Substitutions in a nanobody designed against a DUF2442 domain-containing protein

The target is a DUF2442 domain-containing protein from a Chlorobiales bacterium: MNTSANREPLAKMVSFGEHTFNVELEDGRILCVPYSWYPRLIGASKAQLENYRLIAGGEGISWEALDEDISIDGLIQGKADGTNFARKFWQAHPEHRPNFVRDSAA

The starting nanobody, numbered sequentially along its chain, is: QVQLVESGGGLVQAGGSLRLSCAASGSTSSIRSMGWYRQAPGKQRELVAAILGSRKIEYADSVKGRFTLSRDNAKNTVYLQMNSLKPEDTAVYYCNVIAYGVYWGQGTQVTVSS

Modelled complex:
Amino acid sequence: MNTSANREPLAKMVSFGEHTFNVELEDGRILCVPYSWYPRLIGASKAQLENYRLIAGGEGISWEALDEDISIDGLIQGKADGTNFARKFWQAHPEHRPNFVRDSAA
Amino acid sequence: QVQLVESGGGLVQAGGSLRLSCAASGSTSSIRSMGWYRQAPGKQRELVAAILGSRKIEYADSVKGRFTLSRDNAKNTVYLQMNSLKPEDTAVYYCNVIAYGVYWGQGTQVTVSS
């Protein structure tokens, strides 16, 4: 069987740990992601985190109530939250800043 | 970054037709999917139609045979042709694009009067 179409990096489920969440992909890979990459998830209750939906057949994860959406291809490419909200959050909470994010003070 | 321009929508009688358009610009080479979701008052946002990374088009069961999604690759634009509209199709329709990020349009009201 040709499984090339099923080898796309599509999310199939998400599970939640204390400091990271795990995105299980259809091809068997598991992405372990710190919450600090997506500050809107920090401080959310387990019920809020579990209230996610897969969108576009697993190309993305959406937490509508938390105003957070994550692209799976973006995660694989190492893309954390690129919004101004995240930048301001990391400036105020440098202990959460991912090590690849530089201080953007001009 | 990807910018979206939505057009179409409005008020139409049951049985009528509308055509929605969503044009993507900016960093479009990374686009993996384009399509539409809709949200009626008091309901969750739901898939209407999307072109997925494998070029497969997925439709919600409730719109199959009435709605047709098509894409103009040269313009990075998707079109949603909505025929045989019903009052239950009334919702705000949002363009969704997934690239390295997830992008949503501002939404277009579609109202189908009985």

Nothing here was measured, and all structures and effects on binding are a model's predictions.

The first variant, S33F+I98L, is predicted to bind far worse than the starting design and has no reliable pose. In the starting binder, S33 of CDR1 only grazes target A56, while I98 of CDR3 rests against target I55, A56, E59 and S71. Phenylalanine may crowd this patch, or leucine may fit it less well than isoleucine, but the two effects cannot be separated.

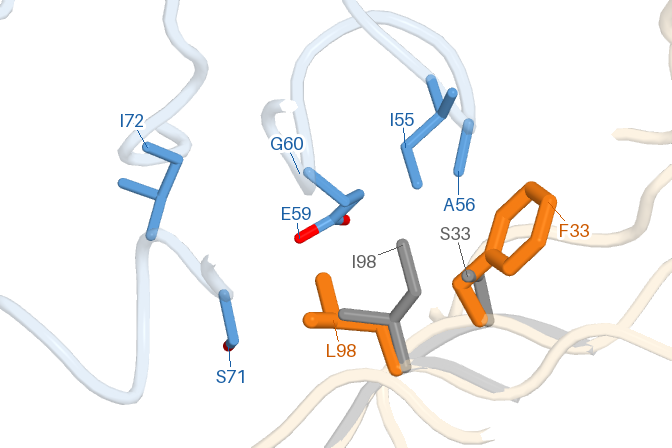
S33F+I98L overlaid on the starting pose, with old side chains in gray, new ones in orange and target residues, including I55, A56, E59 and S71, in blue. Here and below, any dashes link polar atoms that lie close in one sampled model; the text follows the consensus of the predictions, so the two can differ.

N96Q+A99R, in CDR3, is expected to be a much weaker binder, and its placement is uncertain. Binder N96 lies at the edge of target I55, and binder A99 forms a backbone hydrogen bond to target S71. Both replacements are longer and could displace the loop from that bond.

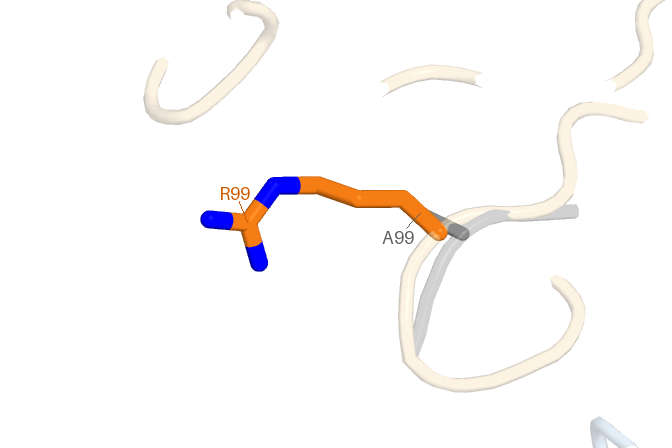
A99R overlaid on the starting pose, with no target residue near enough to draw.

The single CDR3 substitution Y100D is predicted to bind far worse, with no dependable pose. The tyrosine makes a backbone hydrogen bond to target S71 and lies across target D73, G74, Q77 and K79. Aspartate gives up the ring and would bring a negative charge near target D73, so lost packing and repulsion are both possible causes.

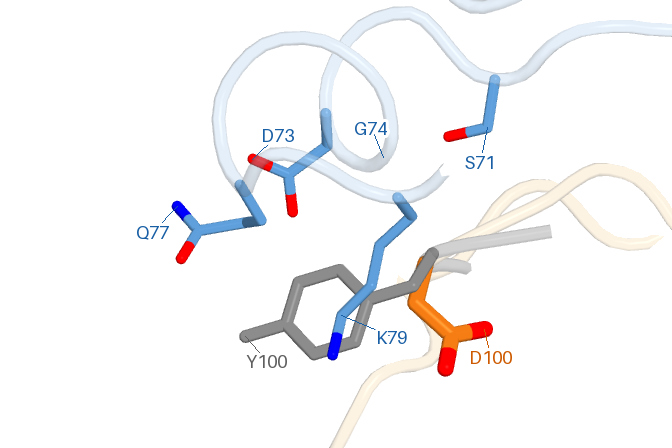
Y100D overlaid on the starting pose beside target S71, D73, G74, Q77 and K79.

With N96I+I98W, the nanobody is expected to be a far weaker binder and cannot be placed with confidence. Both positions face target I55, where hydrophobic side chains are chemically reasonable. However, tryptophan may be too large for the space that binder I98 fills, and the loss of N96 may also contribute.

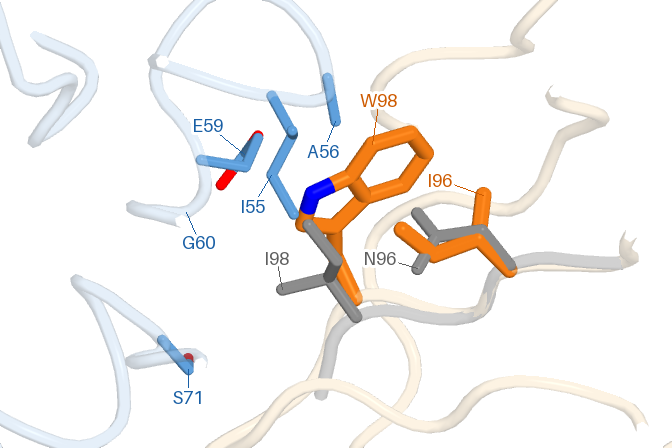
N96I+I98W overlaid on the starting pose near target I55, A56, E59 and S71.

A99P is predicted to bind much worse and yields no trustworthy complex. Proline lacks an amide hydrogen and restricts the backbone, either of which could disrupt the hydrogen bond from this CDR3 position to target S71.

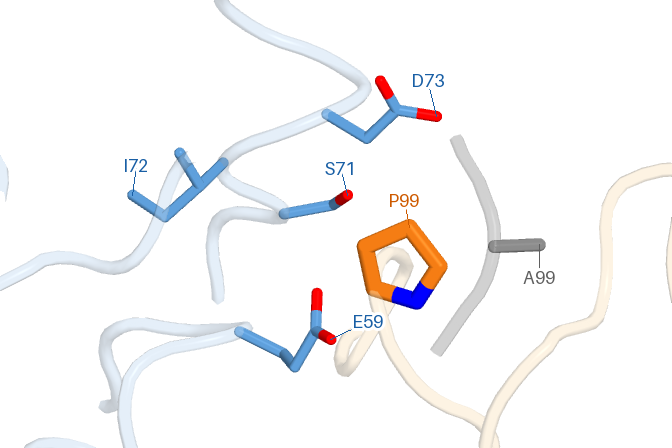
A99P overlaid on the starting pose near target E59, S71, I72 and D73.

Combining substitutions in CDR2 and CDR3, L52F+A99V is expected to be a far weaker binder, again without a settled pose. Binder L52 sits against target A56, where a rigid ring may fit poorly. Branched valine could instead disturb the backbone bond from binder position 99 to target S71.

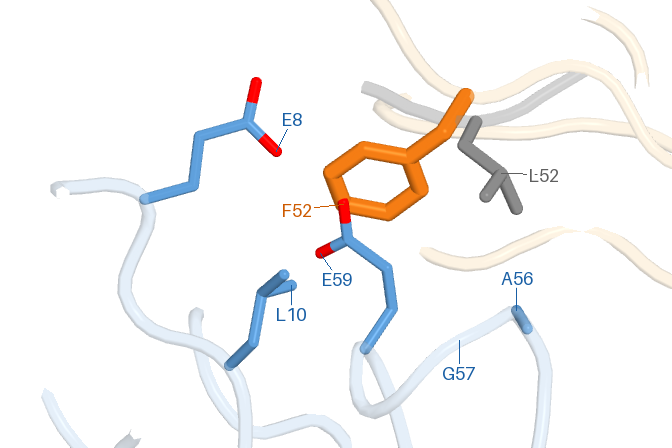
L52F overlaid on the starting pose near target E8, A56, G57 and E59.

R32N+V102D is predicted to bind far worse, and its pose is unresolved. Binder R32, in CDR1, forms a salt bridge with target E59 and also contacts target D73. Binder V102, in CDR3, covers target D69, I70 and S71. The variant removes a positive charge from one acidic patch and adds a negative charge beside another, and both changes are probably unfavorable.

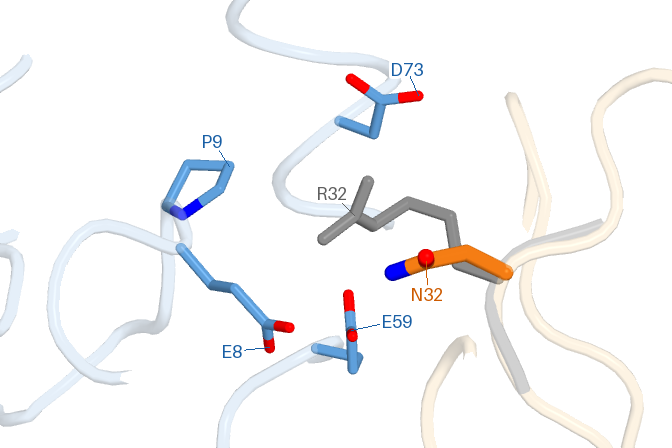
R32N overlaid on the starting pose near target E8, P9, E59 and D73.

Y100A+V102T is also expected to be a much weaker binder, with no clear placement. Alanine cannot span the surface from target D73 to K79 as tyrosine does. Threonine keeps the shape of valine but would put a hydroxyl into the packing against target D69, I70 and S71. Either could account for the result.

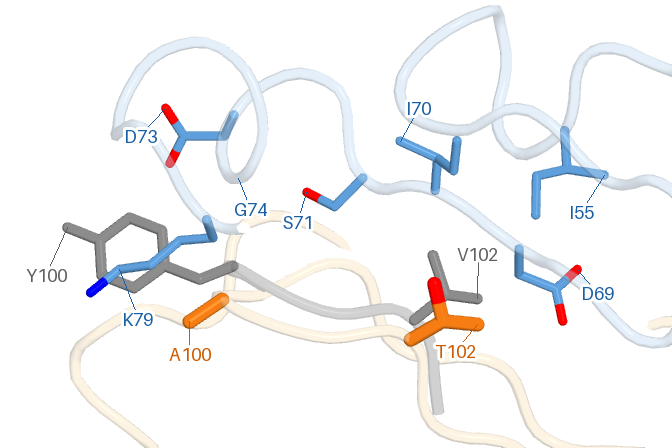
Y100A+V102T overlaid on the starting pose near target D69, I70, S71, D73 and K79.

R32K+L52M is predicted to bind about as well as the starting design, which remains the working design. The lysine forms its salt bridge with target E8 instead of E59 and stays against target D73, while the methionine contacts target A56 and G57. In the binder framework, R45 trades a salt bridge with target E64 for a hydrogen bond to target S62. Preserving a positive charge at 32 and a flexible hydrophobic chain at 52 appears to be tolerated.

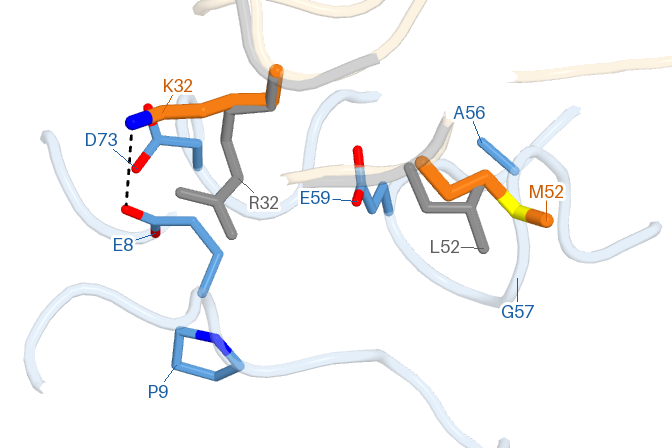
R32K+L52M with target E8, A56, G57, E59 and D73.

Y100S+G101R is predicted to bind better and becomes the working design. The serine gives up the broad packing of tyrosine and its backbone bond to target S71, but it touches and hydrogen bonds to target K79. Where binder G101 only brushed target S71, arginine lies against target K79 and hydrogen bonds to the backbone of target A80. Binder R45 loses its salt bridge with target E64. The new CDR3 contacts apparently outweigh the losses, although neither substitution can be credited alone. The ring at 100 is thus dispensable in this setting.

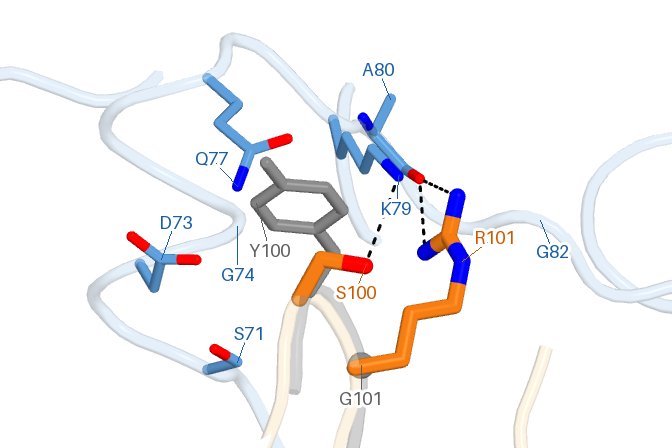
Y100S+G101R with target S71, D73, Q77, K79 and A80.

Added to this working design, L52R+S54T in CDR2 is expected to give a far weaker binder, with no reliable pose. Binder L52 now rests on target A56 and G57, and binder S54 makes only marginal contact with target E8. A charged arginine may suit the small nonpolar patch poorly, though the added methyl group at 54 could also matter.

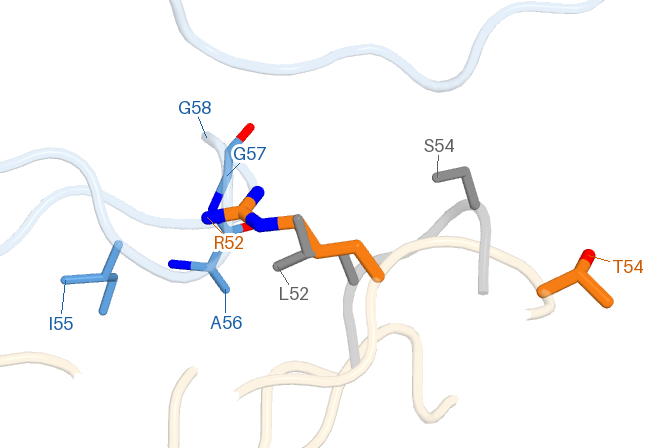
L52R+S54T overlaid on the working design's pose near target I55, A56, G57 and G58.

G53D+S100P is predicted to bind much worse. Binder G53 of CDR2 only skims target E8 and E59, and the aspartate makes a backbone hydrogen bond to E59 but places its charge near the acidic E8. The proline contacts target D73, Q77 and K79 and gains a backbone bond to target S71, while losing the serine's hydrogen bond to K79. Elsewhere, binder S33 gains a hydrogen bond to target E59 and binder V102 reaches target I55. However, binder R32 loses its packing and salt bridge with target E59, and binder A99 loses its bond to target S71. Charge repulsion and a shifted CDR3 backbone plausibly outweigh the gains.

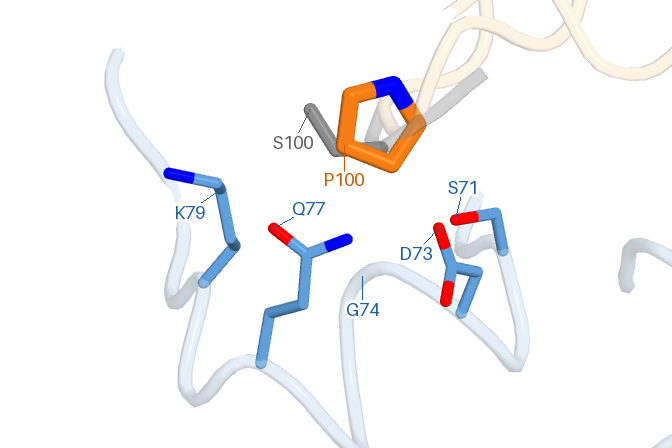
S100P with target S71, D73, G74, Q77 and K79.

The CDR3 pair R101T+V102N is expected to make a far weaker binder and leaves the pose uncertain. Threonine is probably too short to reproduce the arginine's contacts with target K79 and A80. Asparagine, like aspartate and threonine before it, puts a polar group where valine meets target D69, I70 and S71.

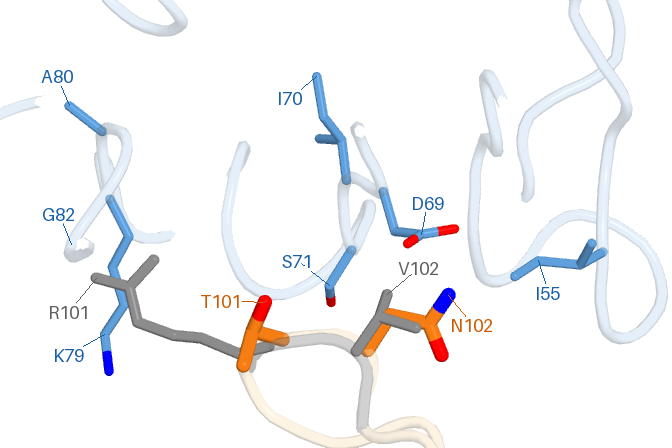
R101T+V102N overlaid on the working design's pose near target D69, I70, S71, K79 and A80.

R55G, in CDR2, is predicted to bind better and is carried forward with Y100S+G101R. Neither the arginine nor the glycine has a steady contact with the target, so direct contacts do not explain the gain. Binder S33 and the backbone of binder G53 acquire hydrogen bonds to target E59, from which binder R32 disengages. Binder S100 loses its hydrogen bond to target K79, and binder R45 comes near the like charge of target R53. Glycine may allow CDR2 to settle more favorably around target E59.

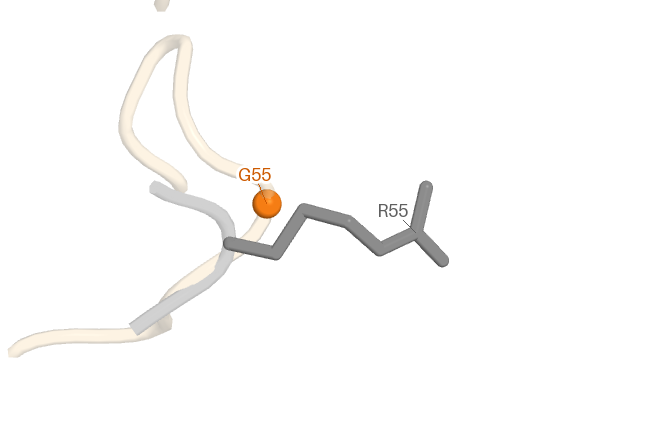
R55G, with no target residue within drawing distance.

Against the updated working design, N96S is expected to be a weaker binder. The asparagine has only a light contact with target I55, and serine keeps no steady contact at all. Binder R101 gains packing against target K79 and binder R45 loses its like-charge approach to target R53, both seemingly helpful, so the contacts explain the result poorly. Asparagine may help support the base of CDR3.

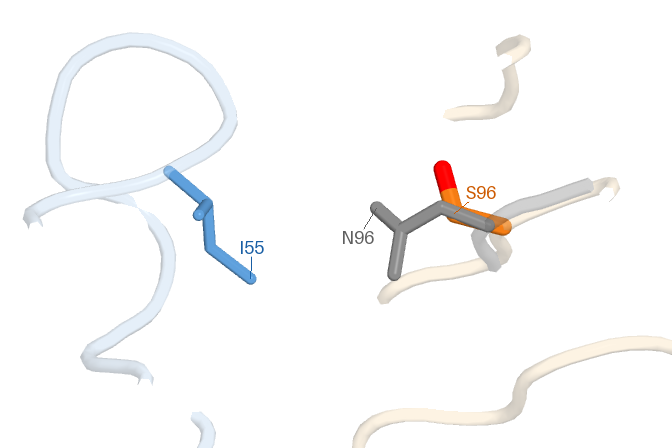
N96S with target I55.

I98R is predicted to bind far worse and has no dependable pose. In the working design, the isoleucine nestles against target I55, A56 and E59. Although arginine could in principle pair with that glutamate, the site appears to need a compact hydrophobic side chain.

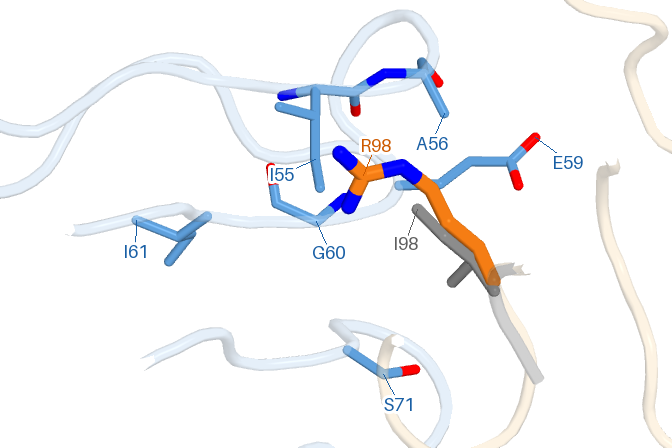
I98R overlaid on the working design's pose near target I55, A56, E59 and S71.

I98K+A99Y is likewise expected to be a much weaker binder that cannot be placed reliably. Lysine would bring a charge against target I55 and A56, and a bulky tyrosine may distort the backbone that bonds to target S71. The outcome agrees with the earlier variants at both positions without distinguishing between them.

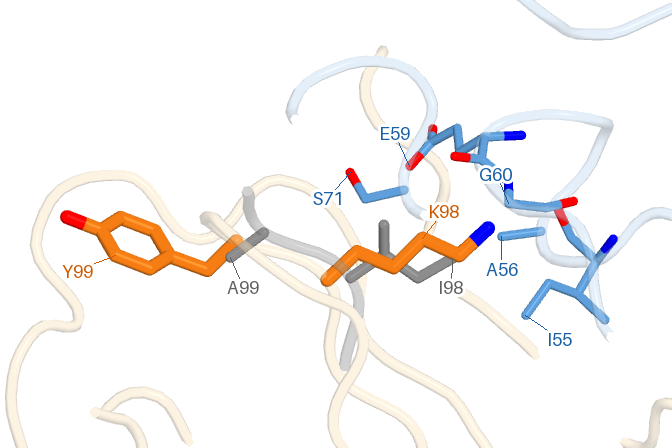
I98K+A99Y overlaid on the working design's pose near target I55, A56, E59 and S71.

V102I leaves predicted binding essentially unchanged and is not adopted. Isoleucine covers target D69, I70 and S71 just as valine does, which suggests room for a slightly larger hydrophobic residue. Binder R45 gains a backbone hydrogen bond to target E64, while target A56 loses its hydrogen bond from binder Y37 and its packing with binder I98.

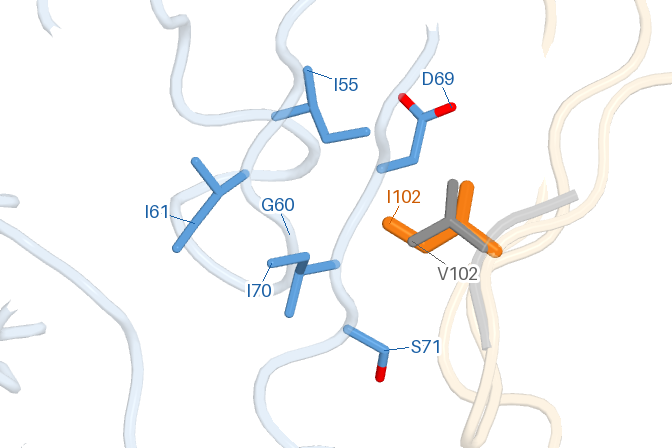
V102I with target I55, D69, I70 and S71.

The best design overall carries R55G+Y100S+G101R. It is predicted to bind far better than the starting nanobody, and its interface is modelled with confidence. Its sequence is: QVQLVESGGGLVQAGGSLRLSCAASGSTSSIRSMGWYRQAPGKQRELVAAILGSGKIEYADSVKGRFTLSRDNAKNTVYLQMNSLKPEDTAVYYCNVIASRVYWGQGTQVTVSS

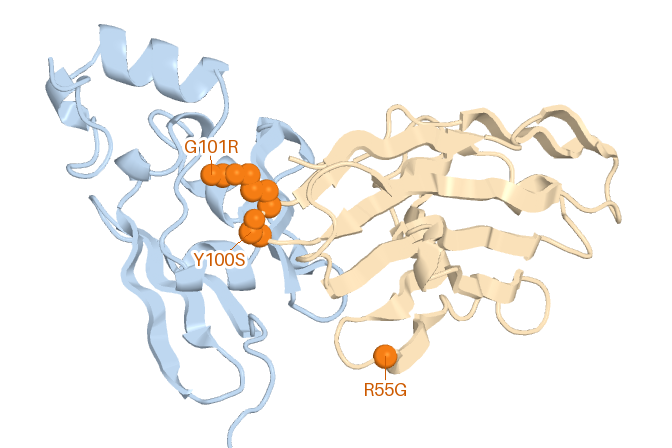
The final complex, with the target in pale blue, the binder in pale orange and the R55G+Y100S+G101R positions as orange spheres.

The predictions favor an interface centered on the binder's CDR3. They prefer isoleucine at 98 against target I55, A56 and E59, alanine at 99 with its backbone bonded to target S71, and valine or isoleucine at 102 against target D69, I70 and S71. Serine at 100 and arginine at 101 are favored as a pair, engaging target K79 and the backbone of target A80. Asparagine is best retained at 96 despite its slight contact.

Around this core, the favored binder has a positive side chain at 32, where the final arginine forms salt bridges with target E8 and D73. It has leucine or methionine at 52 against target A56, and glycine at 55, with the small S33 and G53 hydrogen bonded to target E59. Binder framework residues Y37, Q39, R45 and W104 add hydrogen bonds to target A56, E64, R53 and D69, respectively, although no variant tests them.

The clearest things to avoid in the binder, from single substitutions, are arginine at 98, proline at 99, aspartate at 100 and, less severely, serine at 96. With less certainty, the paired substitutions also disfavor other replacements at 96 and 98, larger residues at 33 and 99, aromatic or charged residues at 52, an acid at 53 near target E8, and polar residues at 102.